The target is tRNA (guanosine(18)-2'-O)-methyltransferase.

Target sequence: MQLSHEETQFERKTFPITIICDHIYFQQNIGSIFRISEAFGVEAIFFLGKDIPLTPRKINKTSRSTHLRVPYTVVETELEIKEYLLANKYEIIALEIAHNSEALQKVSIERNKKIALLIGSEISGVSESLLEIAHQVVHIDMFGANSSMNVAQAASICLYEITNQLLQLK

Starting minibinder sequence: MVEIIKDGERYVFIYKNNIAFWNALSGFIYYSEDKDSYQTKPQSETFKTPEEALEKFKRLAGLL

All structures and binding effects described here are computed rather than measured.

## Mutant 1: N23S

The N23S variant is predicted to bind more strongly than the starting design. On the binder's third strand, asparagine only rests against target E43, whereas serine also hydrogen-bonds to it, probably because the short hydroxyl is well placed for the carboxylate. Binder L25 also gains contact with target F15. This mutant becomes the working design.

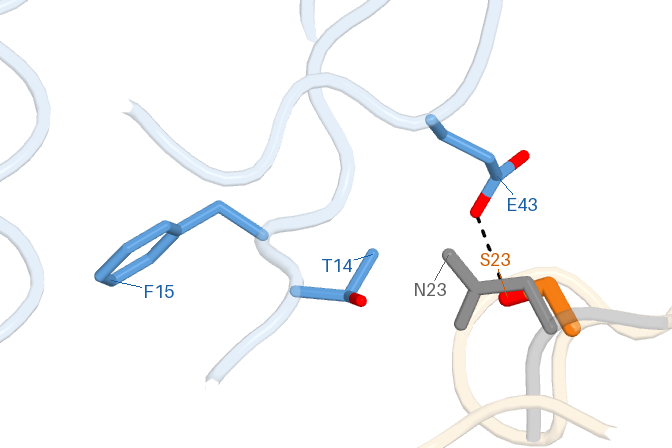
N23S near target T14, F15 and E43, with the old side chain gray, the new one orange and target residues blue. Each close-up shows one of several predicted models, with close polar atoms joined by dashes; only those that persist from model to model count as bonds in the text.

## Mutant 2: I5Y/R10L

In the I5Y/R10L variant, predicted recognition of the target is far poorer. Binder I5, on the first strand, lies against target H67, while R10, on the second, hydrogen-bonds to the backbone of target H67 and R69. Leucine cannot make those bonds, and tyrosine may be too bulky, but the mutant has no reliable modelled placement to test either idea.

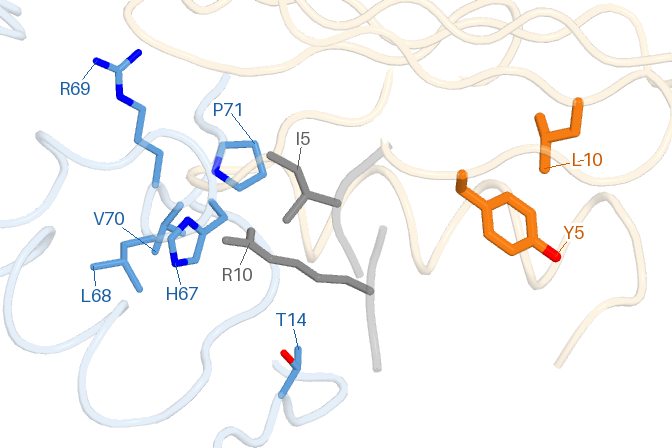
I5Y/R10L overlaid on the earlier pose, near target H67 and R69.

## Mutant 3: F28M/T40V

Predicted binding after F28M/T40V is better than that of the working design. On the fourth strand, methionine keeps phenylalanine's contacts with target N88 and K114 and exchanges Y90 for Y84. In the following loop, valine gives up threonine's side-chain hydrogen bonds but retains the backbone bonds to target Y72 and T73 and adds packing on P71. Binder Y38 also gains a backbone bond to Y72. Improved nonpolar fit is plausible, though neither mutation can be credited alone. Both are carried forward.

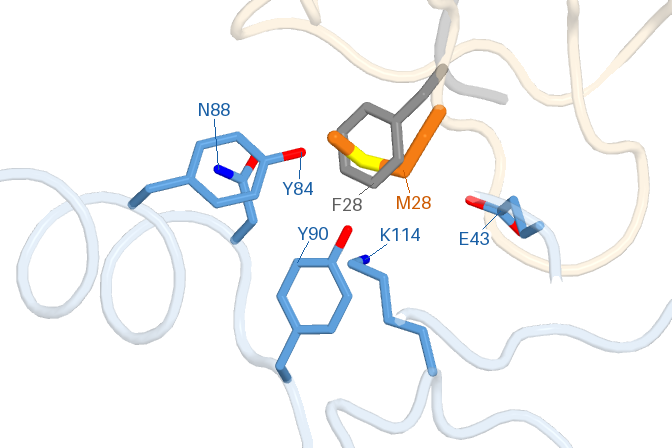
F28M beside target Y84, N88, Y90 and K114.

## Mutant 4: S23Q

As a variant of the working design, S23Q is a much weaker predicted binder. Glutamine still touches target E43 but bonds to its backbone, and binder D7 and E9 lose contacts. With serine preferred to both asparagine and glutamine, this position appears to have room only for a short polar group.

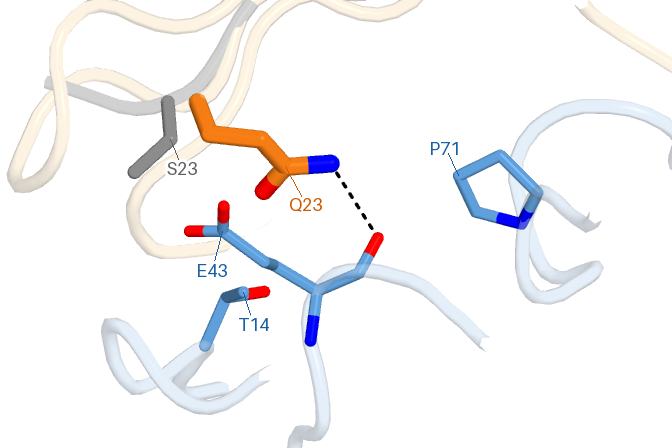
S23Q beside target T14, E43 and P71.

## Mutant 5: E9V/F21D

In the E9V/F21D variant, modelled recognition is far poorer. Binder E9, in the loop between the first two strands, forms a salt bridge with target K13 and hydrogen bonds with T14; F21, on the third strand, covers target R69 and P71. The mutations remove a paired charge and put a carboxylate in place of a packing ring. Either could be costly, and no dependable complex emerges.

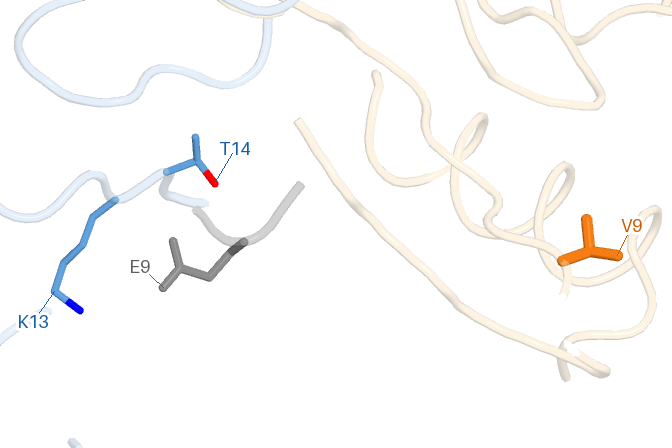
E9V overlaid on the earlier pose, near target K13 and T14.

## Mutant 6: F21M

Binding after F21M is predicted to be worse than that of the working design. Methionine retains target P71 but loses R69, and binder E9 loses some of its bonding to target T14. Hydrophobicity alone seems insufficient: a flat ring is probably better at spanning proline and arginine.

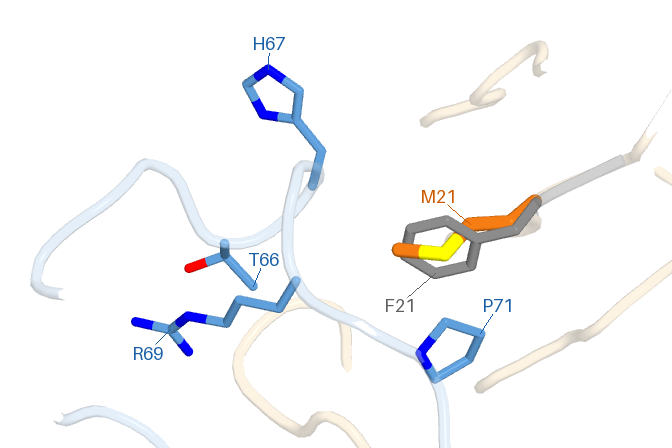
F21M beside target R69 and P71.

## Mutant 7: Y30L/Q39R

The Y30L/Q39R variant is expected to be a weaker binder. On the fourth strand, Y30 hydrogen-bonds to target E43 and packs against it and A44; leucine touches only P71. Arginine at loop position 39 keeps target Y72 and adds V74. The lost tyrosine interactions are the likelier cause, although the mutations are not separated.

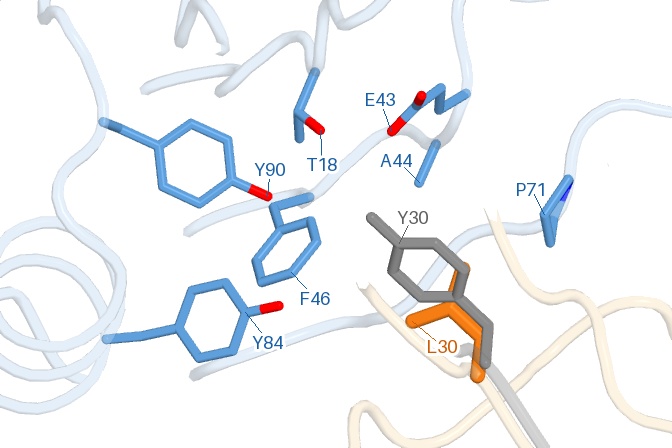
Y30L near target E43, A44 and P71.

## Mutant 8: G8A/S44N

In the G8A/S44N variant, predicted recognition is better. Both original loop residues merely graze the target. Alanine now packs against target R12 and K13, and asparagine reaches far enough to hydrogen-bond with target N88. Each small extension seems to close a gap, but their separate contributions are unknown. Both join the working design.

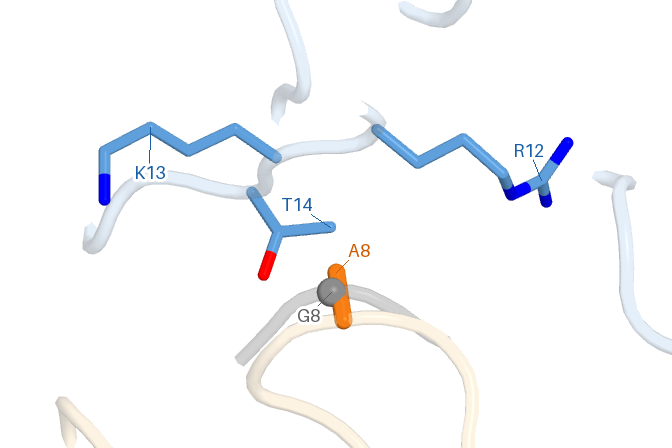
G8A beside target R12, K13 and T14.

## Mutant 9: Y38T

Predicted binding after Y38T is about level with that of the working design. In this loop, threonine loses tyrosine's packing on target P56, I59 and N60 and its hydrogen bond to N60. It keeps contact with R69 and Y72, including the backbone bond to Y72, which may matter more than the ring's reach. The working design retains tyrosine.

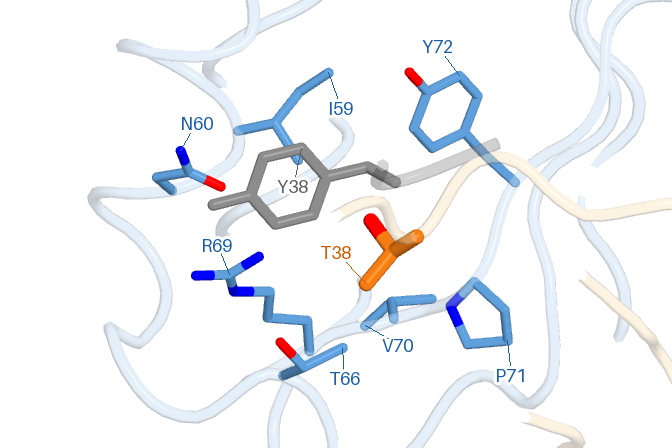
Y38T near target I59, N60, R69 and Y72.

## Mutant 10: I5A

As a variant of the working design, I5A is a weaker predicted binder. Alanine still touches target H67, but a methyl group presumably covers the histidine ring less fully than isoleucine does. Binder S37 also loses its backbone bond to target R69.

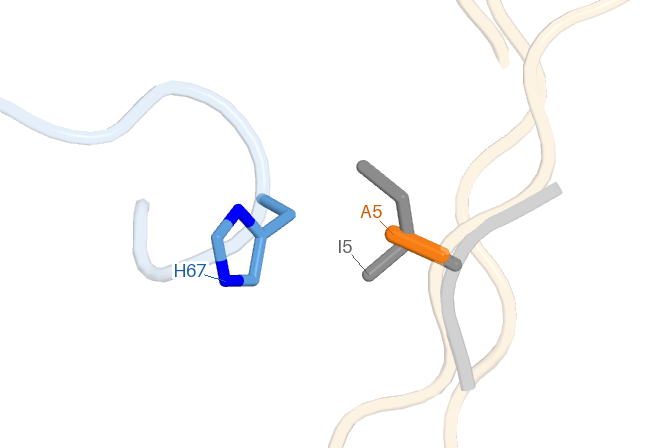
I5A beside target H67.

## Mutant 11: R10Q/Q39M

In the R10Q/Q39M variant, computed recognition is poorer. Glutamine at binder position 10 loses arginine's bonds to the backbone of target H67 and R69, perhaps for lack of length. Methionine at 39 adds contact with target V74, but binder K35, S37 and Y38 lose hydrogen bonds. The extra packing apparently does not compensate.

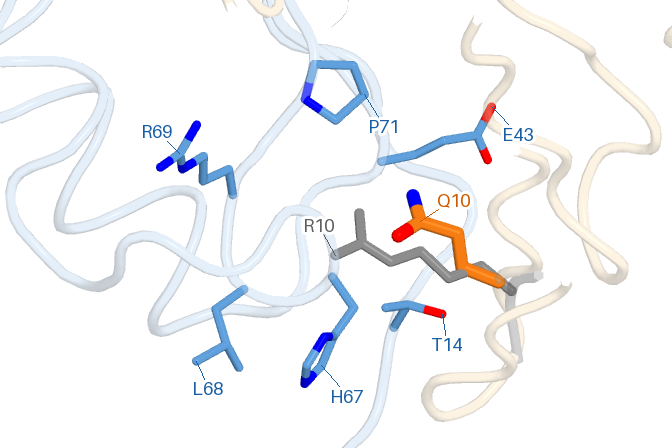
R10Q near target H67, R69 and P71.

## Mutant 12: E9F

Binding after E9F is predicted to be far worse than that of the working design. Phenylalanine leans on target K13 but forms neither the salt bridge nor the hydrogen bonds to T14. This single mutation suggests that the site needs glutamate's polar interactions, for which nonpolar bulk is no substitute.

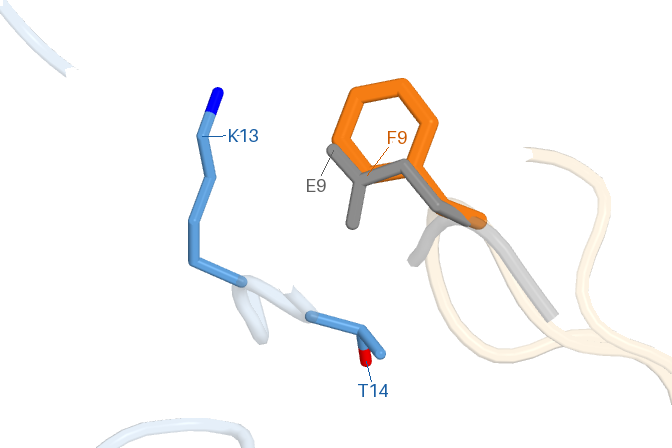
E9F beside target K13 and T14.

## Mutant 13: Q39E

The Q39E variant is predicted to bind about as well as the working design. Glutamate rests on target Y72 just as the similarly shaped glutamine does, and the added charge finds no partner. The mutation is not carried forward.

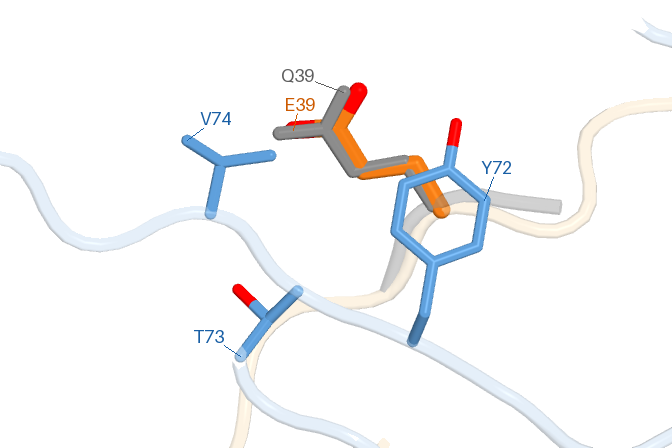
Q39E beside target Y72, T73 and V74.

## Mutant 14: D7N/K35E

In the D7N/K35E variant, modelled recognition is far poorer. On the first strand, asparagine keeps contact with target H67 but loses aspartate's salt bridge to R12. At loop position 35, glutamate loses the backbone bond to target R69 and makes no lasting contact. Neutralizing one charge and reversing another may both contribute.

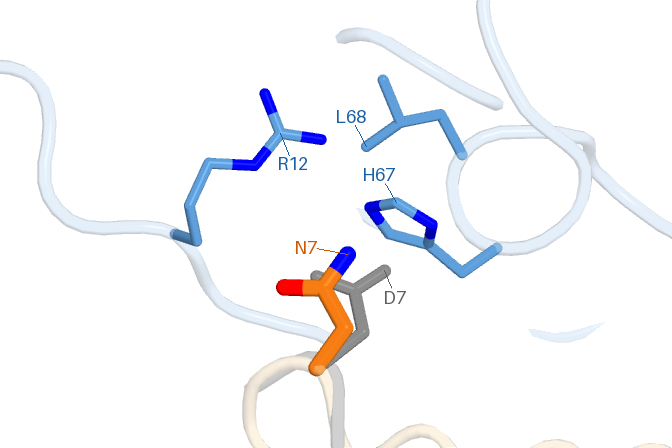
D7N near target R12, H67 and L68.

## Mutant 15: Y30F/S37R

Predicted binding after Y30F/S37R is worse than that of the working design. Phenylalanine preserves packing on target A44 and F46 but lacks the hydroxyl that bonds to E43. Arginine at loop position 37 loses serine's backbone bond to target R69 and only brushes Y72. As with Y30L, the result is consistent with a useful tyrosine hydroxyl without isolating it.

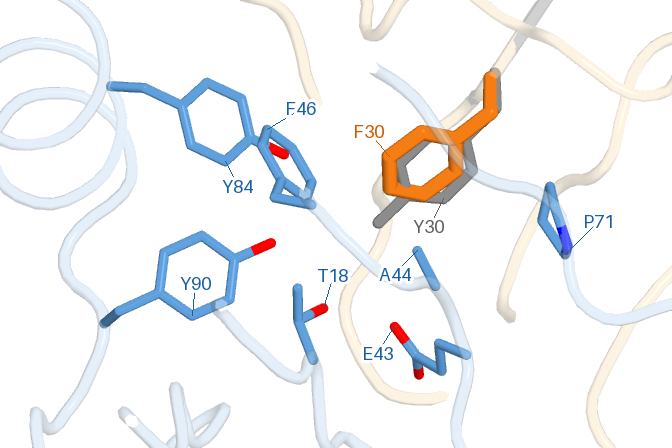
Y30F near target E43, A44 and F46.

## Mutant 16: E9D/R10L

As a variant of the working design, E9D/R10L is a weaker predicted binder. Aspartate keeps the charge but has no stable contact with target K13 or T14, and leucine cannot bond to the backbone of target H67 and R69. Reach, as well as charge, appears to matter, although the two losses cannot be weighed separately.

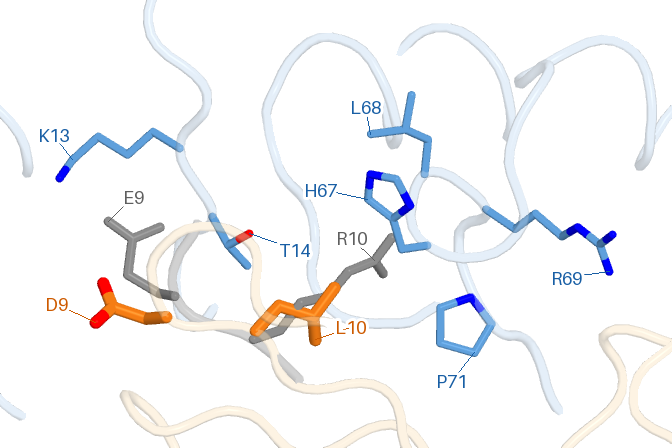
E9D/R10L near target K13, T14, H67 and R69.

## Mutant 17: S26Q/K35R

In the S26Q/K35R variant, predicted recognition is far poorer. Glutamine at loop position 26 trades serine's hydrogen bond to target E43 for bonds to T18, Y90 and K114, while arginine at 35 keeps the backbone bond to target R69. Binder S23 and M28 lose some packing. Crowding around E43 is possible, but the contacts do not explain so large a decline.

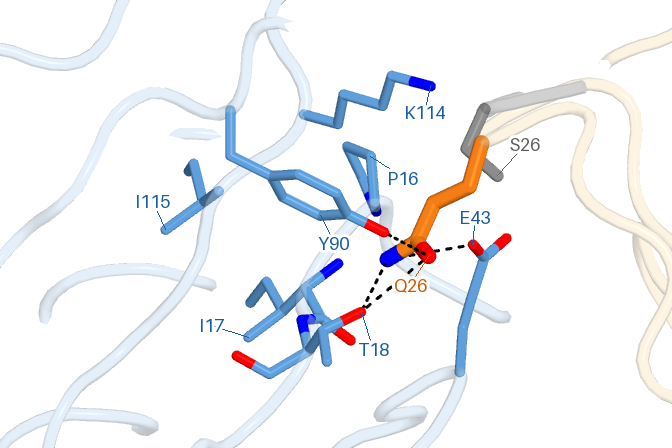
S26Q among target T18, E43, Y90 and K114.

## Mutant 18: M28H/Y30D

Binding after M28H/Y30D is expected to be far worse than that of the working design. Histidine replaces the flexible methionine against target Y84, N88 and K114, and aspartate removes the ring while placing negative charge near target E43. Repulsion and lost packing are plausible, but the binder cannot be placed with confidence.

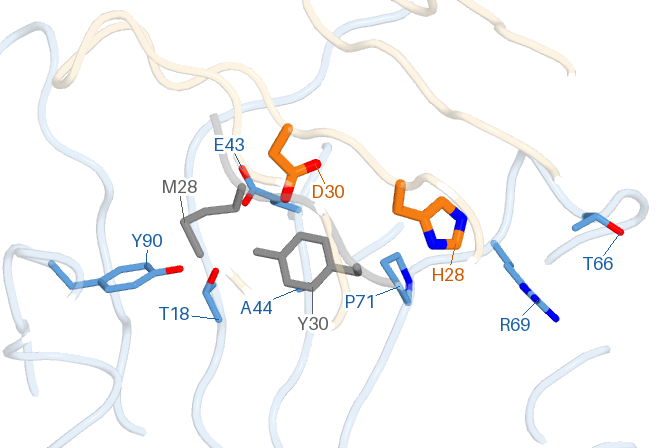
M28H/Y30D overlaid on the earlier pose, near target E43, A44 and Y90.

## What the predictions favor

The best design is mutant 8, which carries G8A/N23S/F28M/T40V/S44N and is predicted to bind far better than the starting design.

Final sequence: MVEIIKDAERYVFIYKNNIAFWSALSGMIYYSEDKDSYQVKPQNETFKTPEEALEKFKRLAGLL

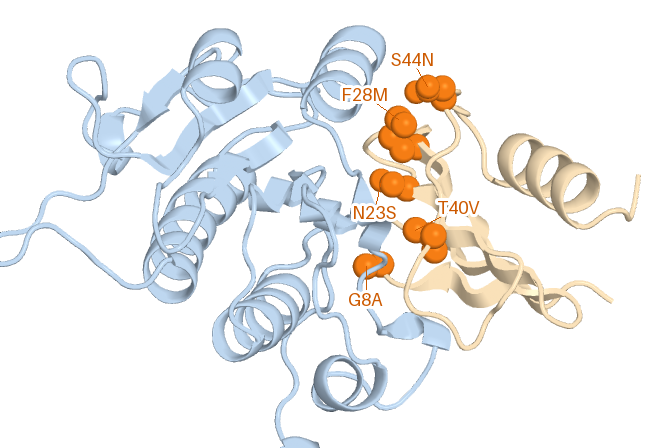
The final complex, with the target pale blue, the binder pale orange and the mutated side chains as orange spheres.

The predictions favor polar groups of the right length: binder E9 for target K13 and T14, D7 for R12, and R10 for the backbone of H67 and R69. Around target E43, they favor hydroxyls from binder S23, S26 and Y30. The evidence is most direct at positions 9 and 23, which are changed alone.

For packing, they favor binder I5 against target H67 and the aromatic F21 across R69 and P71. Binder A8, M28, V40 and N44 are supported only as members of pairs. Binder residues 38 and 40 hold target Y72 through their backbones, while threonine at 38 and glutamate at 39 are tolerated.

The changes to avoid are longer side chains near target E43, loss of the acidic partners of R12 and K13, and smaller or nonaromatic replacements at binder positions 5, 21 and 30. Added contacts do not appear to help when they come at the expense of these interactions.